Substitutions in an antibody Fv against a phage gp6-like head-tail connector protein

The target was the phage gp6-like head-tail connector protein from Eubacteriales.

Target sequence, whose residues carry no prefix: MRISELEGAYIANYLKLDEPDETVMDELQAMLDAAVSFASGYTGLTESELEEIPEMTIAVLTIIGDMHDNRQFQLDRSAAINRTADMILSMHSVNLI

Starting Fv, numbered sequentially along its heavy (H:) and light (L:) chains: VH: EVQLQQSGPELVKPGASVKMSCKASGYTFTDFSMHWVKQKPGQGLEWIGYINPIYDSTKYNEKFKGKATLTSDKSSSTAYMELSSLTSEDSAVYYCARNNSMDYWGQGTLVTVSA VL: DIVMTQSPATLSVTPGDRVSLSCRASQSVSKYVHWYRQKSHESPRLLIKYASIRDSGIPSRFSGSGSGSDFTLSINSVEPEDVGVYYCQNDYKGRSTFGSGTKLEIK

Predicted structure:
């Protein structure tokens, strides 16, 4: 499963949502876009480059799960990013720290 | 491998209805939307609508509301489209395609409406 | 309704040529544009998804670019098997429309 195969239906099933309406489905799409943008910024990779990394899909889904559970994704001094997502993103980052 | 196997060609009379099928294999049927697309002979592609099999939720192109009805059967991994009140304008090839990006397509079902 | 306007309607080229196919949306559709090729008597095949991502198994001579309302499919060295009709499609906000297509021919 690649990042570009993800869609609202898959994400709703991944999150185990109960009969999401059209508004919720639009929100899932926005969360997917935000998660991919975050992964791109974290790694310095383009979306096309992220697409070629099979384990990146797990990182993106994990970020979406965190957004859903916490109703926000924080990029600064907030709650720590999920350890699994952080490990995958770090392994593929071209951004040296 | 992902496959979408569509039902065979239909020859039908004006005013009748037809129901065609799209059987999915090689993936989890309920994880993806299923889209339907019309193509009249020698013409372009026209989106009809989609169904999300996990919830049986649908969205239609306004042009096809009242014409097309999308359903699915999770137990057989099969999506269906019924076309009602057929006219010669409904003579076309009808495709099913998986996902919003339509990454896999069925082989098409030819519908011919003839008196 | 979002109208997808493709140009040119027909493109005649020589193998090895670099070509660009245009698709313009009547309003912003962000990155939600996909490109397909349909060979004679076949189902369409996805080439590029979300404006710029090649689908699995698509040769690297195909690339896509654009966002918002202006999108381009490029073939950097046309091969004879590339003959067919190319469609763009948006799926913005869960509603889909196709362009009218660009027919690619070999001279």
């Amino acid at each position: 499963m690649r990042i570009s195969e993800l869609e609202g239906a898959y994400i709703a099933n991944y999150l185990k949502l109960d009969e999401p309406d059209e508004t919720v489905m639009d929100e899932l799409q926005a969360m997917l876009d935000a998660a991919v943008s975050f992964a791109s910024g974290y790694t310095g990779l383009t979306e096309s480059e992220l697409e070629e990394i099979p384990e990146m899909t797990i990182a993106v889904l994990t970020i979406i799960g965190d957004m859903h559970d916490n109703r926000q994704f924080q990029l600064d001094r907030s709650a720590a990013i999920n350890r699994t997502a952080d490990m995958i993103l770090s392994m593929h980052s071209v951004n040296l720290i | 491998e992902v496959q979408l196997q569509q039902s065979g060609p239909e020859l039908v009379k004006p005013g009748a209805s037809v129901k065609m099928s799209c059987k999915a294999s090689g993936y989890t049927f309920t994880d993806f939307s299923m889209h339907w697309v019309k193509q009249k002979p020698g013409q372009g592609l026209e989106w009809i609508g989609y169904i999300n099999p996990i919830y049986d939720s649908t969205k239609y192109n306004e042009k096809f509301k009242g014409k097309a009805t999308l359903t699915s059967d999770k137990s057989s991994s099969t999506a269906y489209m019924e076309l009602s009140s057929l006219t010669s304008e409904d003579s076309a090839v009808y495709y099913c395609a998986r996902n919003n990006s339509m990454d896999y397509w069925g082989q098409g079902t030819l519908v011919t409406v003839s008196a | 309704d979002i109208v997808m306007t493709q140009s040119p309607a027909t493109l005649s080229v020589t193998p090895g040529d670099r070509v660009s196919l245009s698709c313009r949306a009547s309003q912003s559709v962000s990155k939600y544009v996909h490109w397909y090729r349909q060979k004679s008597h076949e189902s369409p095949r996805l080439l590029i998804k979300y404006a710029s991502i090649r689908d699995s198994g698509i040769p690297s001579r195909f690339s896509g670019s654009g966002s918002g309302s202006d999108f381009t499919l490029s073939i950097n060295s046309v091969e004879p098997e590339d003959v067919g009709v190319y469609y763009c499609q948006n799926d913005y906000k869960g509603r889909s429309t196709f362009g009218s297509g660009t027919k690619l021919e070999i001279k």

All structures and binding outcomes here were predicted by computation, and none was measured.

With H:S33M and L:Y32I introduced, the predicted affinity of the binder for the target fell sharply. In the starting design, H:S33 in CDR-H1 hydrogen-bonded to E7 through its backbone and side chain, while L:Y32 in CDR-L1 lay against Q29 and hydrogen-bonded to D33. Each substitution took a hydroxyl away from an acidic partner, so either could have been responsible. The variant could not be placed reliably on the target, and the starting design remained the parent, the best so far and the basis for further substitutions.

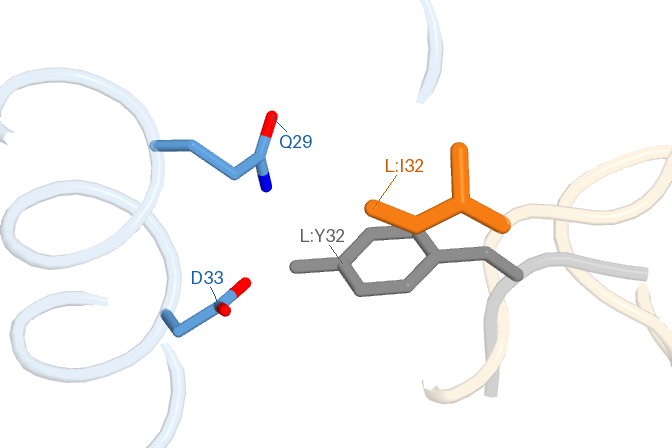
L:Y32I beside Q29 and D33, with the old side chain in gray, the new one in orange and the target's residues in blue. Only one of the repeated predictions is pictured each time, with dashes for its possible hydrogen bonds; only those that persist from model to model count as bonds in the text.

Once H:S33G was introduced, the Fv became a much weaker binder in the prediction. Glycine could in principle have kept the backbone hydrogen bond to E7, but it lacked serine's hydroxyl and may also have loosened the loop. No dependable bound structure emerged to separate these explanations. The serine was kept.

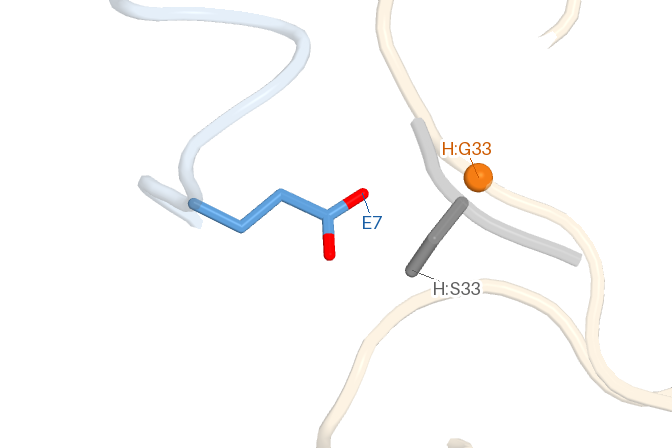
H:S33G with target residue E7.

The variant with H:D31Y and H:F32Y underperformed the parent by a wide margin in predicted binding. In the parent's CDR-H1, H:D31 rested on Y10, shared a backbone-to-backbone hydrogen bond with it and also bonded to N13, while H:F32 lay against M1 and E7. The larger tyrosines may have crowded a loop that ran close to the target. The variant's placement was uncertain, however, and neither substitution could be blamed alone. Both were dropped.

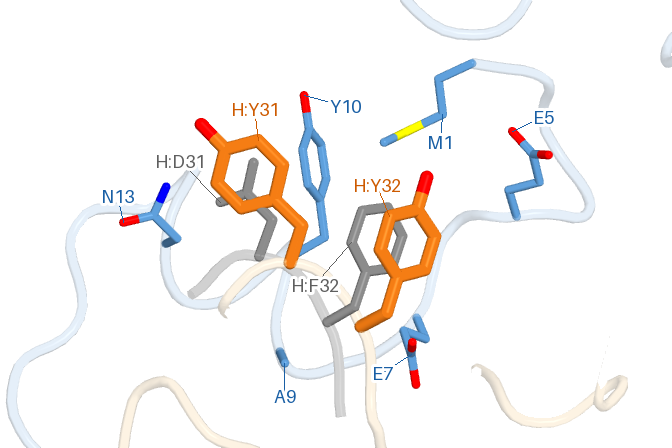
H:D31Y and H:F32Y among target residues M1, E5, E7, A9, Y10 and N13.

Carrying L:S52H, the modelled complex appeared about as stable as the parent's. This CDR-L2 serine had hydrogen-bonded to S48 through its backbone, whereas the histidine only grazed that residue. Elsewhere, H:N100 gained a backbone hydrogen bond to E7. The changes may have offset each other, or both may have mattered little. The parent stayed as it was.

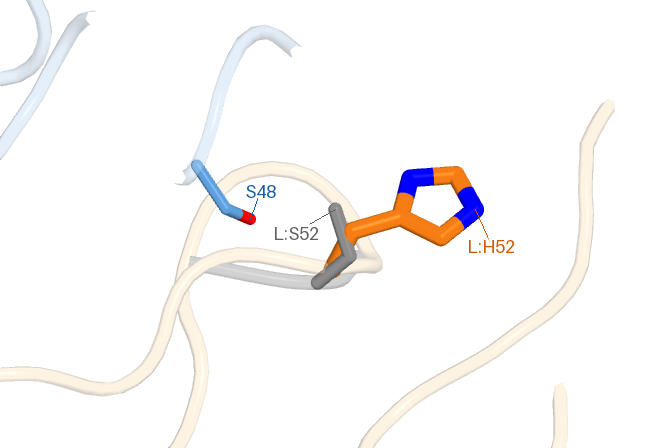
L:S52H with target residue S48.

Relative to the parent, H:N99S made the Fv a far better predicted binder of the target. The CDR-H3 asparagine had hydrogen-bonded to the backbone of E5 and pressed against E7, yet the serine hardly reached E7. Its neighbour H:N100 now bonded to E7 through its backbone instead of its side chain, and H:Y55 gained contact with M25.

Since the substituted residue itself lost contacts, the smaller side chain probably helped by letting the surrounding loops settle more comfortably. The H:N100 backbone bond was unlikely to be the whole explanation, because it had also appeared with L:S52H without a net benefit. The H:N99S design became the parent.

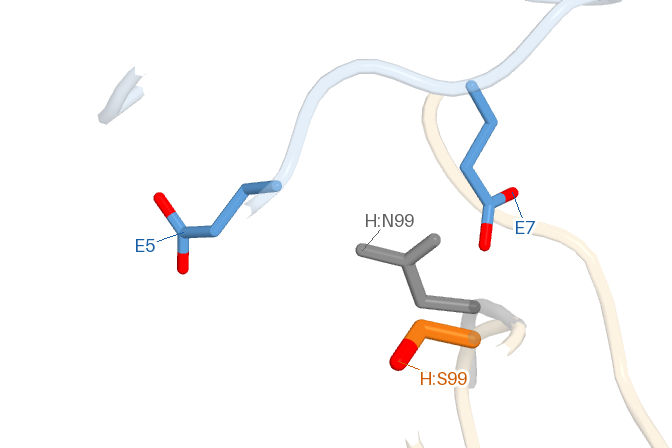
H:N99S with target residues E5 and E7.

L:K31D was worth a look, because it severely impaired predicted binding. The CDR-L1 lysine had formed salt bridges with D33 and E47. Aspartate reversed the charge facing these carboxylates, presumably turning attraction into repulsion, although the prediction did not settle on a bound arrangement. The lysine was retained.

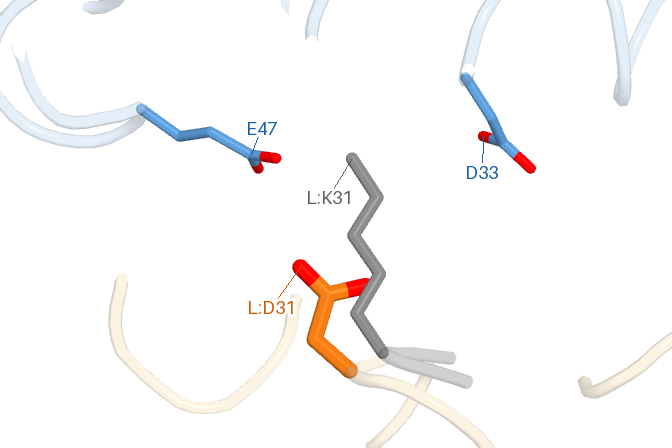
L:K31D with target residues D33 and E47.

With L:S52I introduced, the computed affinity held roughly steady. In the current parent, L:S52 made only glancing contact with S48. The isoleucine variant regained the backbone hydrogen bond there, and the adjacent L:I53 picked up contact with E47, but neither brought a clear advantage. Serine, histidine and isoleucine had now fared alike, suggesting that the target asked little of this side chain. The substitution was not carried forward.

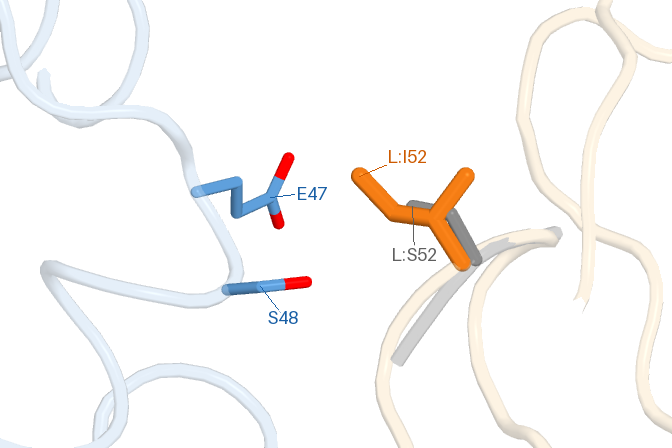
L:S52I with target residues E47 and S48.

Once H:Y55D and L:K49I were introduced, the Fv was predicted to bind far more weakly. H:Y55 in CDR-H2 had covered A9, A12, P20 and M25 and hydrogen-bonded to the backbone of N13. L:K49, a framework residue, had lain against S4, hydrogen-bonded to it and formed a salt bridge with E51. A short, charged aspartate seemed ill suited to the largely nonpolar patch, and isoleucine could not supply lysine's polar interactions. The variant had no trustworthy pose, the separate effects were unknown, and both substitutions were discarded.

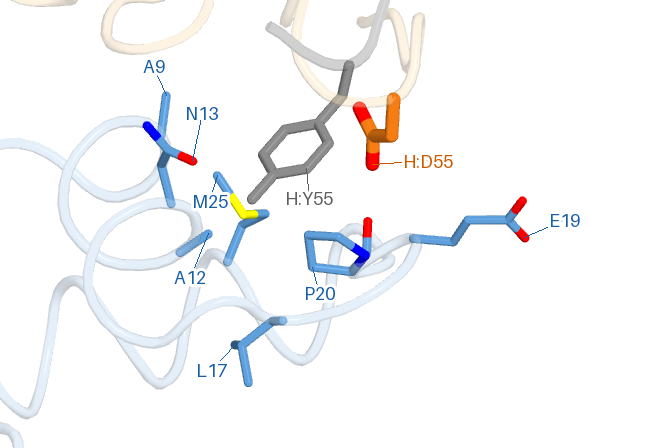
H:Y55D among target residues including A9, A12, N13, P20 and M25.

The L:I53N variant's predicted binding fell far short of the parent's. This CDR-L2 isoleucine had leaned on E51, and where the asparagine would sit could not be established. Glutamate has a hydrocarbon stem as well as a charged tip, so a nonpolar neighbour can suit it. Asparagine may have given up that packing or disturbed the loop, though so modest a contact did not fully explain the size of the loss. The isoleucine stayed.

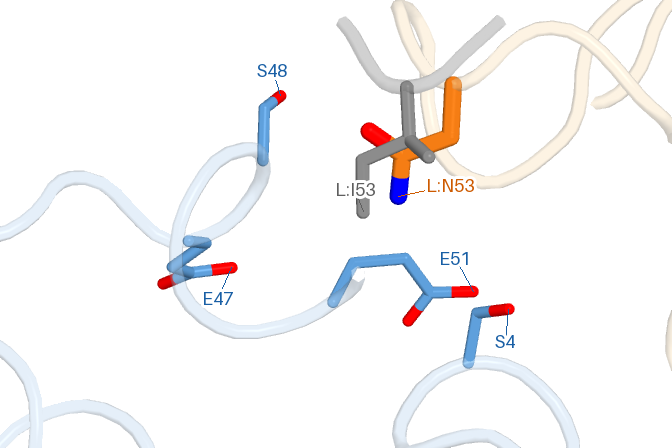
L:I53N with target residues S4, E47, S48 and E51.

Carrying L:Y50D, the complex appeared much less stable than the parent's in the modelling. The CDR-L2 tyrosine had rested against S4, and the variant found no well-defined position on the target. Aspartate removed a broad aromatic surface and added negative charge opposite an already acidic site, either of which could have hurt. The parent was unchanged.

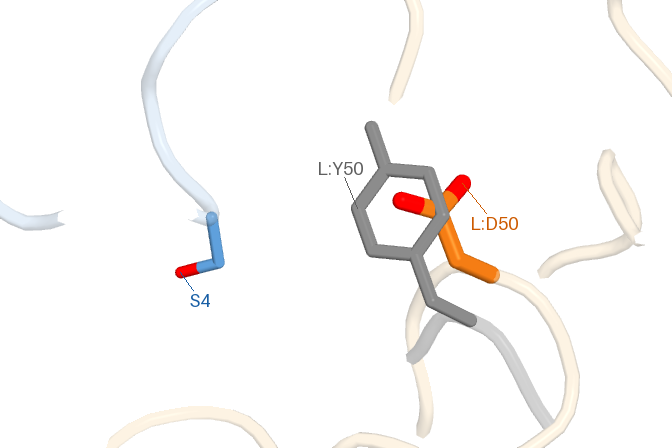
L:Y50D with target residue S4.

Relative to the parent, L:Y32F made the Fv a far poorer predicted binder. Tyrosine had lain against Q29 and hydrogen-bonded to D33, whereas phenylalanine simply rested on D33. The heavy chain's contacts shifted too. H:D31 left M1 and regained hydrogen bonds to Y10 and N13, H:F32 returned to E7, and H:N52 and H:Y55 lost contact with A9.

Only a hydroxyl had been removed, which pointed to its bond with D33 as an important anchor. That reading also fitted the earlier design containing L:Y32I, although that design had not isolated the position. The tyrosine was kept.

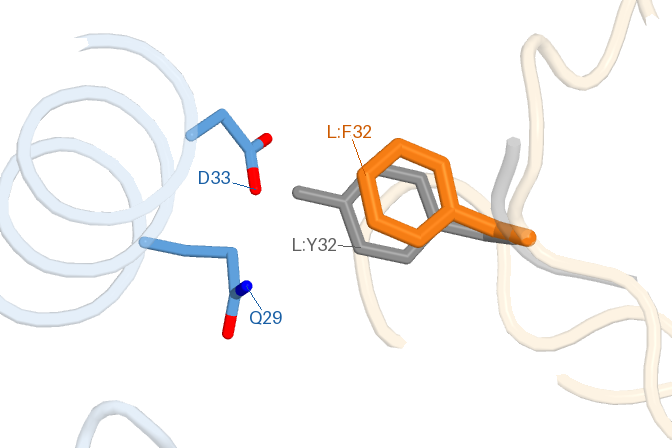
L:Y32F with target residues Q29 and D33.

The pairing of H:S57T and H:K59R was worth a look, because it improved predicted binding. In CDR-H2, H:S57 had made no consistent contact with the target, while H:K59 had lain along E22 and formed a salt bridge with it. The new threonine hydrogen-bonded to E22, and the arginine stayed against E22 while making its salt bridge with D26. H:Y50 also came to touch and hydrogen-bond to E22, and L:S52 regained its backbone bond to S48.

Arginine's longer reach plausibly engaged D26 while leaving E22 available to the hydroxyl groups. Neither substitution was tested alone, so the credit belonged to the pair. Both joined H:N99S in the new parent.

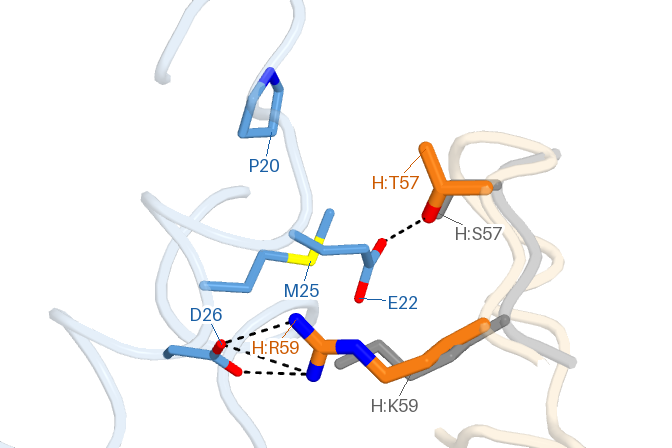
H:S57T and H:K59R with target residues P20, E22, M25 and D26.

With H:F32R and H:Y55R introduced, the expected affinity dropped steeply. H:F32 had sat against M1 and E5, but its replacement only skimmed M1, E5, E7 and A9. H:R55 touched E19 and formed a salt bridge with it, giving up the tyrosine's contacts with A9, A12, N13, P20 and M25. H:R59 added a salt bridge to E22, while H:Y50 lost its hold on E22 and H:D31 lost contact with M1. The new charge pairs apparently did not repay the lost aromatic packing, even on an acidic target. Each substitution's share was unresolved, and neither was kept.

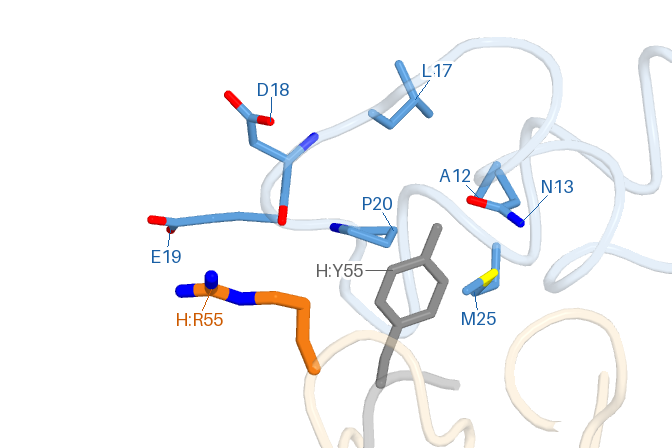
H:Y55R among target residues including A12, N13, E19, P20 and M25.

Once H:I54L was introduced, the Fv was predicted to be neither appreciably tighter nor weaker as a binder. Leucine lay against N13 just as the CDR-H2 isoleucine had, so this contact seemed indifferent to where the side chain branched. The parent kept its isoleucine.

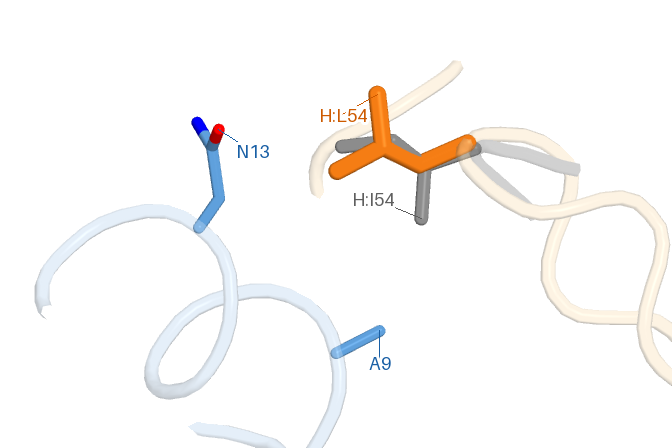
H:I54L with target residues A9 and N13.

The H:R59L variant greatly underperformed the parent in computed binding. Leucine lost the salt bridge to D26 and only brushed E22, and H:Y50 lost its packing and hydrogen bond there as well. Further away, H:D31 exchanged contact with M1 for a hydrogen bond to N13, and H:Y55 reached E19. Lysine and arginine had both paired with a carboxylate from this position, which suggested that it needed a long, positively charged side chain. The arginine was retained.

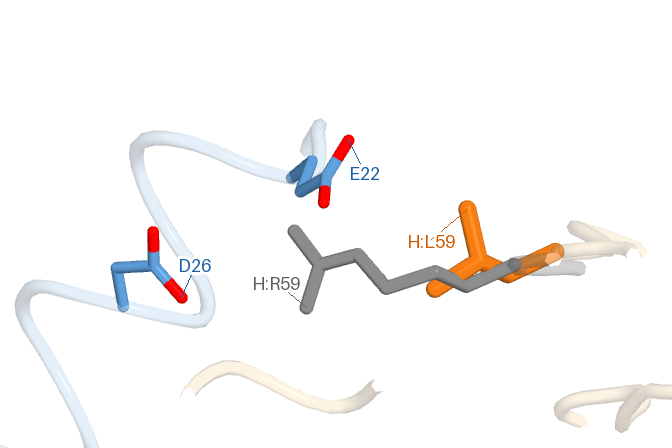
H:R59L with target residues E22 and D26.

The best design overall carried H:S57T, H:K59R and H:N99S, with the light chain unchanged. It was predicted to bind far better than the starting Fv, and its interface was modelled with confidence.

Final sequence: VH: EVQLQQSGPELVKPGASVKMSCKASGYTFTDFSMHWVKQKPGQGLEWIGYINPIYDTTRYNEKFKGKATLTSDKSSSTAYMELSSLTSEDSAVYYCARSNSMDYWGQGTLVTVSA VL: DIVMTQSPATLSVTPGDRVSLSCRASQSVSKYVHWYRQKSHESPRLLIKYASIRDSGIPSRFSGSGSGSDFTLSINSVEPEDVGVYYCQNDYKGRSTFGSGTKLEIK

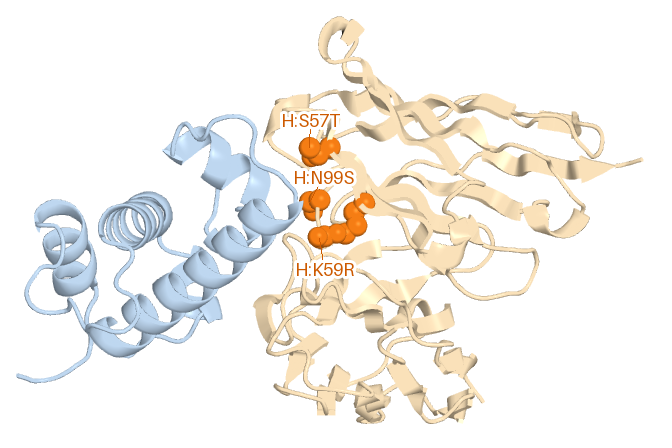
The whole final complex, with the target in pale blue, the binder in pale orange and the side chains changed by H:S57T, H:K59R and H:N99S as orange spheres.

The predictions favored a binder that met this target's acidic residues with well-placed positive charges and hydrogen-bond donors. The clearest cases were lysine at L:31 facing D33 and E47, a long basic residue at H:59 beside E22 and D26, tyrosine's hydroxyl at L:32 for D33, and serine at H:33 for E7. Around E22, arginine at H:59 together with threonine at H:57 did best, supported by H:Y50 and H:N52. At H:99, a small serine was strongly preferred to asparagine despite touching the target less.

The predictions also favored keeping an aromatic ring at L:50 against S4 and a nonpolar side chain at L:53 against E51. H:D31, the rings of H:F32 and H:Y55, and the charge of L:K49 looked worth preserving, although they were changed only in pairs, and the salt bridge from H:R98 to E5 went untested. L:52 and H:54 tolerated the replacements tried without clear gain. The changes to avoid were adding aspartate opposite this acidic surface, removing hydroxyls or positive charges that met its carboxylates, and trading aromatic packing for charge alone.